# Shaping a minibinder against nuclear transport factor 2

The target is nuclear transport factor 2 from the blood flukes of the family Schistosomatidae. Its site is mostly helical, with aromatic and polar side chains bordered by loops and a stretch of strand.

Target sequence: MSNYMLYPENYHELGASFVTQYYHFMQVDRNSVDTFYHPQARMTYEGQEIVGKDKIAEKFRSLPANTIQIVTTSVDVHPCENSILILVRGQLKCDEDPILPFCEMFFLRKFGNCFLISDSMFRLSLHNF

Starting binder, 63 residues: SSNLTEEEQDRLYKKMNKRELIEVLVEDFGAWAEARHAGDKKEARRLARAMERIKKAVRKAKN

A model of the two together, with the target as the first chain:
Amino acid sequence: MSNYMLYPENYHELGASFVTQYYHFMQVDRNSVDTFYHPQARMTYEGQEIVGKDKIAEKFRSLPANTIQIVTTSVDVHPCENSILILVRGQLKCDEDPILPFCEMFFLRKFGNCFLISDSMFRLSLHNF
Amino acid sequence: SSNLTEEEQDRLYKKMNKRELIEVLVEDFGAWAEARHAGDKKEARRLARAMERIKKAVRKAKN
Repeated sequence: MSNYMLYPENYHELGASFVTQYYHFMQVDRNSVDTFYHPQARMTYEGQEIVGKDKIAEKFRSLPANTIQIVTTSVDVHPCENSILILVRGQLKCDEDPILPFCEMFFLRKFGNCFLISDSMFRLSLHNF
Repeated sequence: SSNLTEEEQDRLYKKMNKRELIEVLVEDFGAWAEARHAGDKKEARRLARAMERIKKAVRKAKN
């Protein structure tokens, strides 16, 4: 019987720590957050597919916000082969605009000795009655 | 890297821009995950402290 999972038992802790670091830098140095992404990463942002670390960096620079504040509500983490699948629900505030709920998925894959985002999806969780 | 004291690391961090610092943090995160997997609690704590010091250095970096 072989074990497909080579992941430490603490994958929840790894995912939670990653999310903490990622959103910290998204708030304090958005222009450098692309360093978390694999050079060929795919990001879907509100339905727009963007491929490549440089294009992802351009997307972050283009966002019409001077400041972004982020609070996570929940973080779910699964191991998947040599990777970590992360689902985040949270709230963000751009500048002085109203607080908006969001969800974001990260597929955090191991490349050599580093974990990099190979795939991500971001959606505002807007549902008004 | 692993041969440097925290004081030596901090002096190196002061010479780095924000992108370079975050690249080191990404590497340290991977090493932290490996230390956790191996049950090396001492190394895991060392790396967690290093990542916190990098975050402080990023706040102080000019670019």

All structures here are computed, and each verdict rests on a prediction of the interface, with no affinity measured. Every mutant is made from and compared with the parent, the leading design at that point.

## The middle of helix 2

The mutant L25R/E34T scores far below the parent and cannot be placed reliably on the target. Binder L25 lies against target Q21, F25 and F36, while binder E34 forms a salt bridge with target K110. Burying a charge beside aromatic rings is probably costly, though the loss of E34 may contribute.

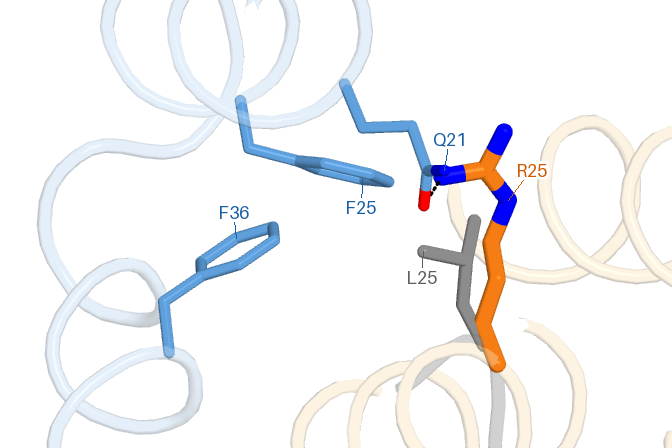
L25R beside target Q21, F25 and F36, with the old side chain gray, the new one orange and target residues blue. Here and below, any dashes link polar atoms that lie close in one sampled model; the description keeps to bonds found in a majority of the models.

L25F is predicted to boost binding and becomes the parent. Phenylalanine meets the same target residues as leucine, and its broad ring plausibly fits their surface better. The gain comes even though binder I22 loses target S32 and binder F29 loses target F115.

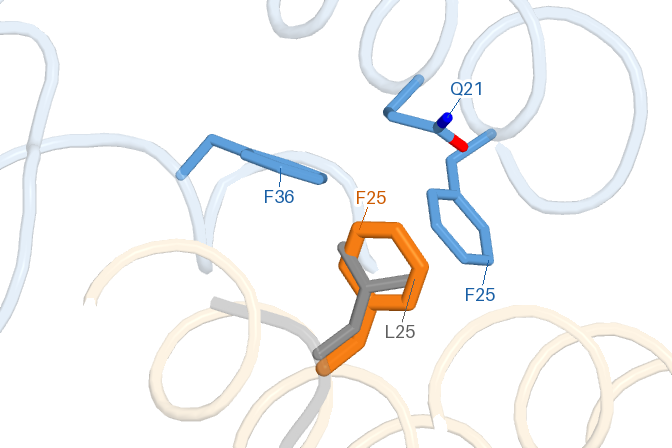
L25F with target Q21, F25 and F36.

With F25Y/R36I, predicted affinity falls sharply. Tyrosine keeps the ring's contacts and adds a hydrogen bond to target Q21. Isoleucine trades a salt bridge with target E13 for contact with target N10. Either the hydroxyl in a largely nonpolar spot or the missing charge pair could be responsible.

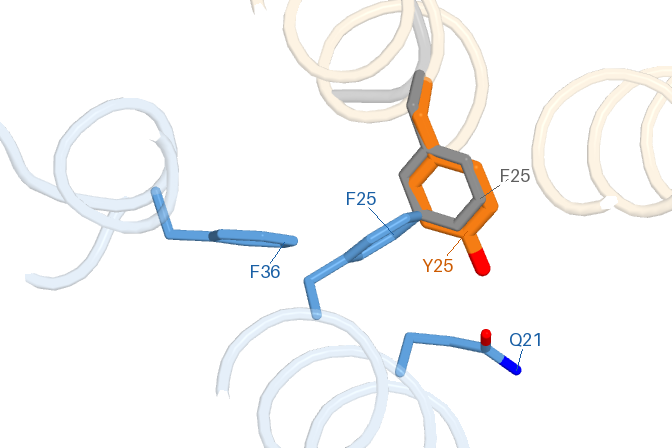
F25Y with target Q21, F25 and F36.

K18R/W32F comes out behind in the prediction. Arginine touches target D29 just as lysine does, but phenylalanine keeps no lasting hold on target E13, L14 and S17, which the larger tryptophan covers. That makes W32F the likelier cause, although it is not tested alone.

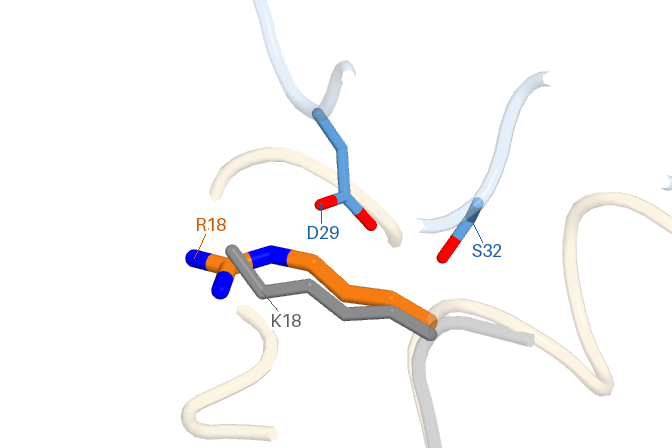
K18R near target D29 and S32.

## Helix 2 and its surroundings

E27I/H37D scores above the parent and replaces it. Binder E27 rests against target C114, which isoleucine only grazes. Histidine brushes the target from Y7 to N10, and aspartate brushes just P8 and N10. Binder R19 gains contact with target S32, but these small shifts do not explain the improvement.

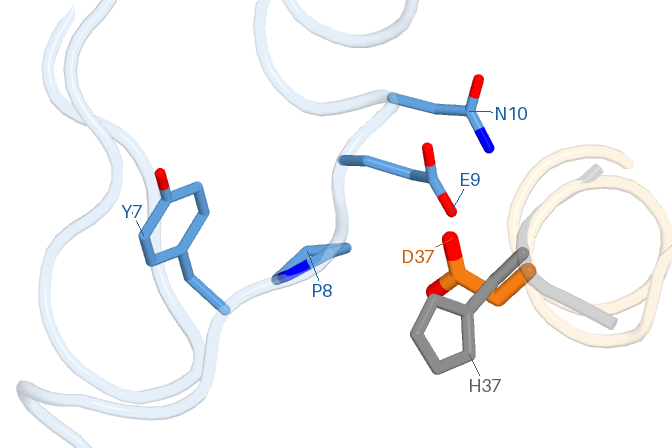
H37D beside target Y7, P8, E9 and N10.

Predicted affinity falls steeply for V26A/F29M, and its position on the target becomes uncertain. In the parent, V26 touches target F36, and F29 lies against target L14, S17 and F18. Alanine offers less nonpolar surface and methionine lacks a rigid ring, so both patches may loosen.

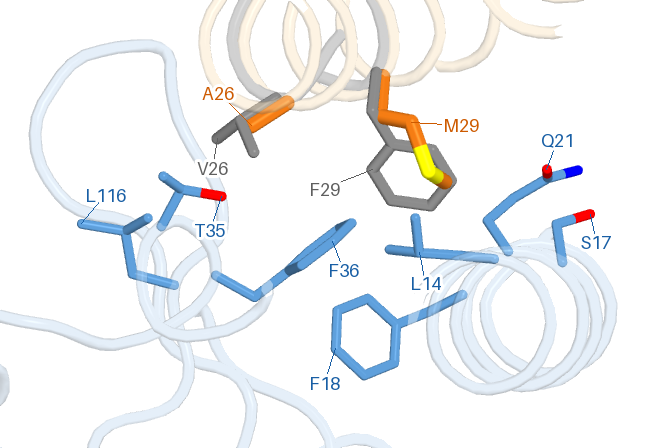
V26A/F29M laid onto the parent's pose, with target L14, S17, F18, Q21, T35, F36 and L116.

E23D/F29G also scores far below the parent, with no dependable binding mode. Aspartate shortens a side chain that reaches target T35. Glycine removes the ring next to target F18 and tends to destabilize helices, making it the stronger suspect.

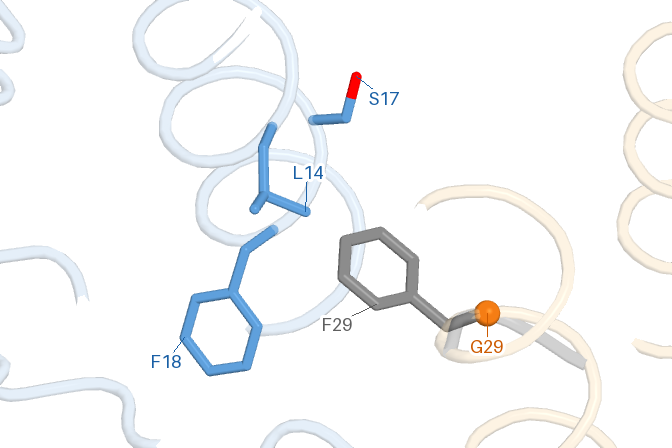
F29G laid onto the parent's pose, with target L14, S17 and F18.

F25P/K55S is predicted to diminish binding greatly and yields no trustworthy complex. Proline removes the ring facing target F25 and F36 and may kink helix 2. Serine is probably too short to replace K55 of helix 3, which hydrogen-bonds to target Q21 and lies along target H24 and F25.

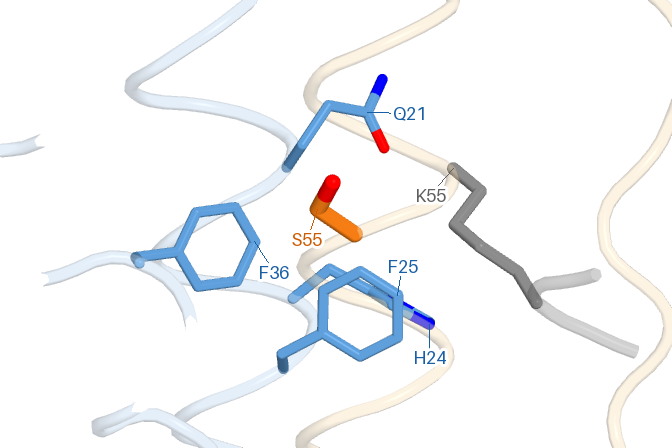
K55S laid onto the parent's pose, with target Q21, H24, F25 and F36.

L12R/G30S scores level with the parent, which is retained. Binder position 12 has no steady target contact either way. Glycine 30 skims target N113 and F115, whereas serine touches target C114 and hydrogen-bonds to the F115 backbone. Binder R36 and D37 also gain hydrogen bonds, yet the extra contacts bring no net predicted benefit.

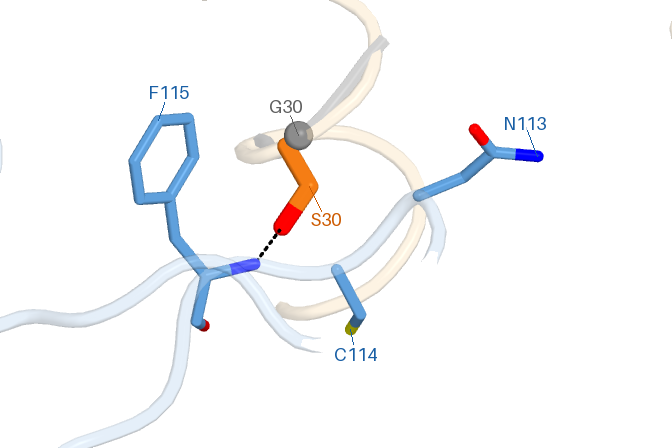
G30S with target N113, C114 and F115.

## The binder's N-terminal region

S2N leaves predicted affinity essentially unchanged and is not kept. Neither side chain at this loop position engages the target.

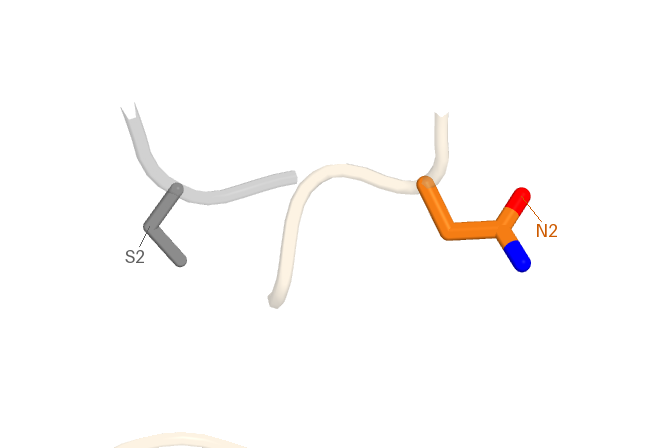
S2N, with the old binder laid onto the new pose and no target residue close enough to draw.

E8Q likewise ties with the parent in the prediction and is set aside. It removes a charge from helix 1, at a position with no lasting target contact. Binder D37 gains a hydrogen bond to the target E9 backbone, to no evident effect.

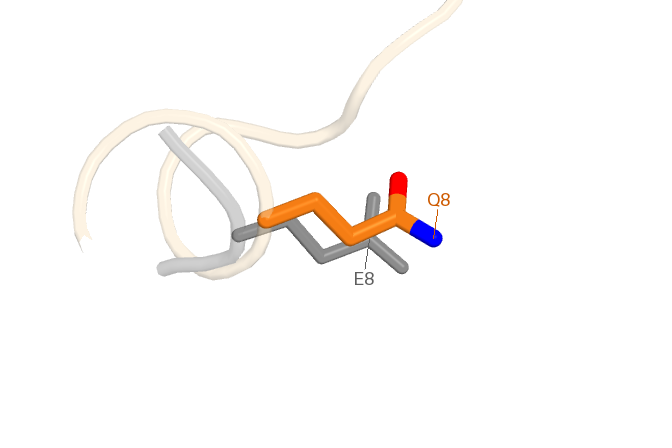
E8Q, with no target residue close enough to draw.

## Contacts from helices 2 and 3

I22V/R59L comes out ahead in the prediction, and both substitutions are carried forward. Valine keeps isoleucine's contacts with target F25 and F36, leaves D29, and picks up S32 and T35. Binder R59 only skims target H24, whereas leucine settles against target V28, a natural nonpolar partner. Binder R19 now hydrogen-bonds to target T35, and binder V26 and V58 reach target T35 and D29, respectively. The helices may seat more snugly, but neither substitution can be credited alone.

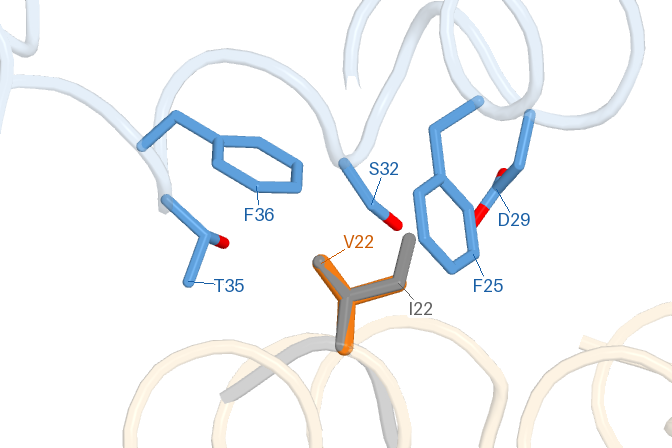
I22V among target F25, D29, S32, T35 and F36.

V22Y scores far below this new parent. Tyrosine keeps valine's contacts and adds a hydrogen bond to target D29. However, binder R19 loses its hydrogen bond to the target N31 backbone, and binder E23 and V26 both lose target T35. The bulky ring probably displaces its neighbors where isoleucine or valine fits.

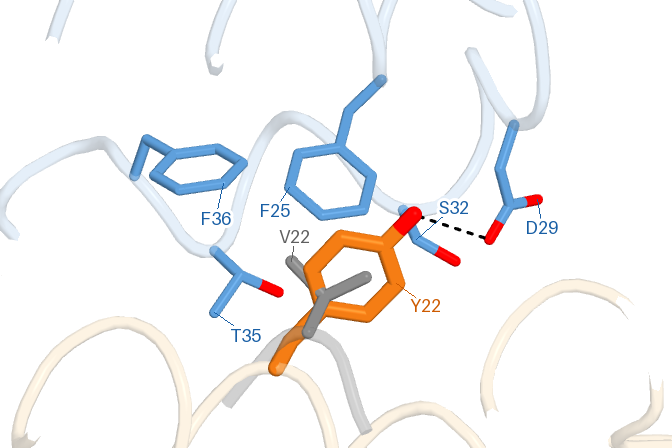
V22Y among target F25, D29, S32, T35 and F36.

For G30V/K55E, predicted affinity falls a long way, and the model finds no convincing placement. Valine may crowd target N113 and F115, where glycine and the small serine are accommodated. Glutamate cannot donate lysine's hydrogen bond to target Q21, and it reverses the charge beside target H24 and F25.

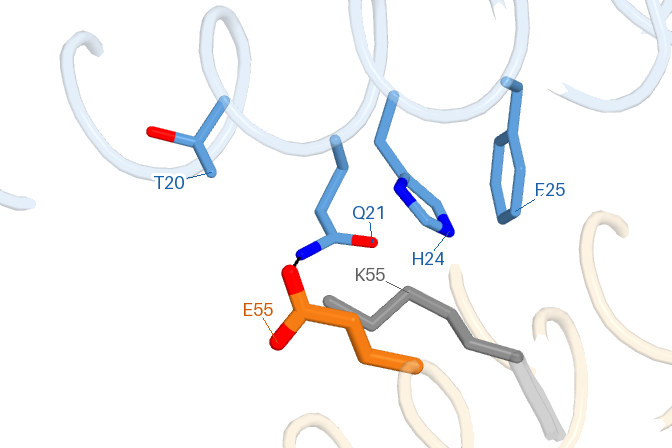
K55E near target T20, Q21, H24 and F25.

R19Q/F29M is predicted to diminish binding. Binder R19 forms a salt bridge with target D34 and hydrogen bonds to target T35 and the N31 backbone, while the shorter, neutral glutamine makes only glancing contact. Methionine keeps target F18 but loses L14 and S17, and binder V22 loses target F36. Both substitutions thin the interface, so they may share the cost.

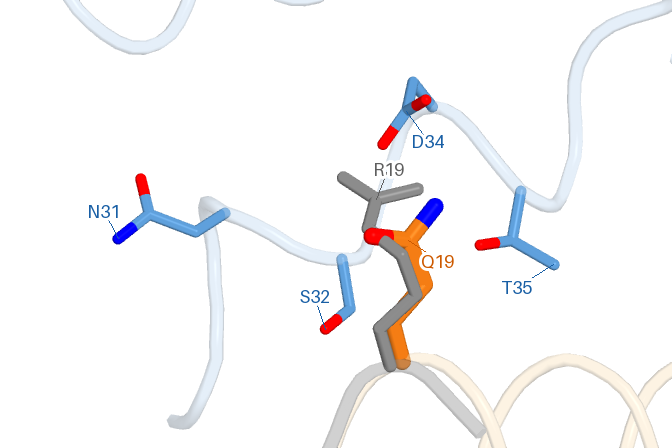
R19Q near target N31, S32, D34 and T35.

F29W/E34Q scores about even with the parent and is not adopted. Tryptophan keeps phenylalanine's contacts, extends to target L108 and F115, and hydrogen-bonds to target S17. Glutamine hydrogen-bonds to the backbone of target N113, which glutamate only brushes. These gains may be offset as binder R19 loses its hydrogen bond to target T35 and binder V22 loses target F36.

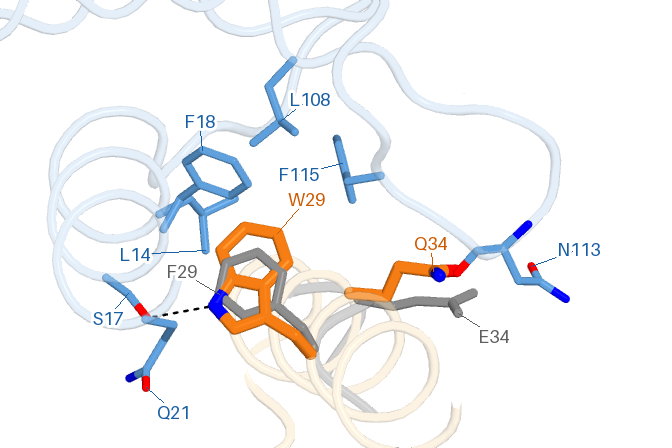
F29W/E34Q with target L14, S17, F18, Q21, L108, N113 and F115.

## The resulting interface

The best design carries I22V, L25F, E27I, H37D and R59L. It scores far above the starting binder, and its interface is predicted with confidence.

Final binder: SSNLTEEEQDRLYKKMNKRELVEVFVIDFGAWAEARDAGDKKEARRLARAMERIKKAVLKAKN

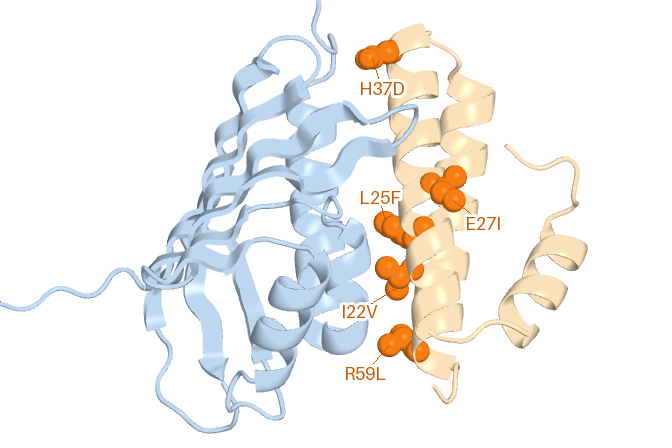
The final complex, with the target pale blue, the binder pale orange and side chains that differ from the start as orange spheres.

The predictions favor a nonpolar face on binder helix 2. Position 25 does best with phenylalanine against target F25 and F36, and position 22 needs a compact, branched side chain. Paired substitutions give less direct support for valine at 26, phenylalanine or tryptophan at 29 against target F18, tryptophan at 32 over target L14, and leucine at 59 against target V28.

Around this core, the favored designs keep long, positively charged side chains: binder R19 for target D34, R36 for target E13, and K55 for target Q21. The predictions argue against tyrosine at binder position 22 and, more tentatively, against polar groups or proline at 25, loss of the ring at 29, and branching at 30. An added hydrogen bond is no guarantee of better predicted binding, especially when it disturbs neighboring contacts.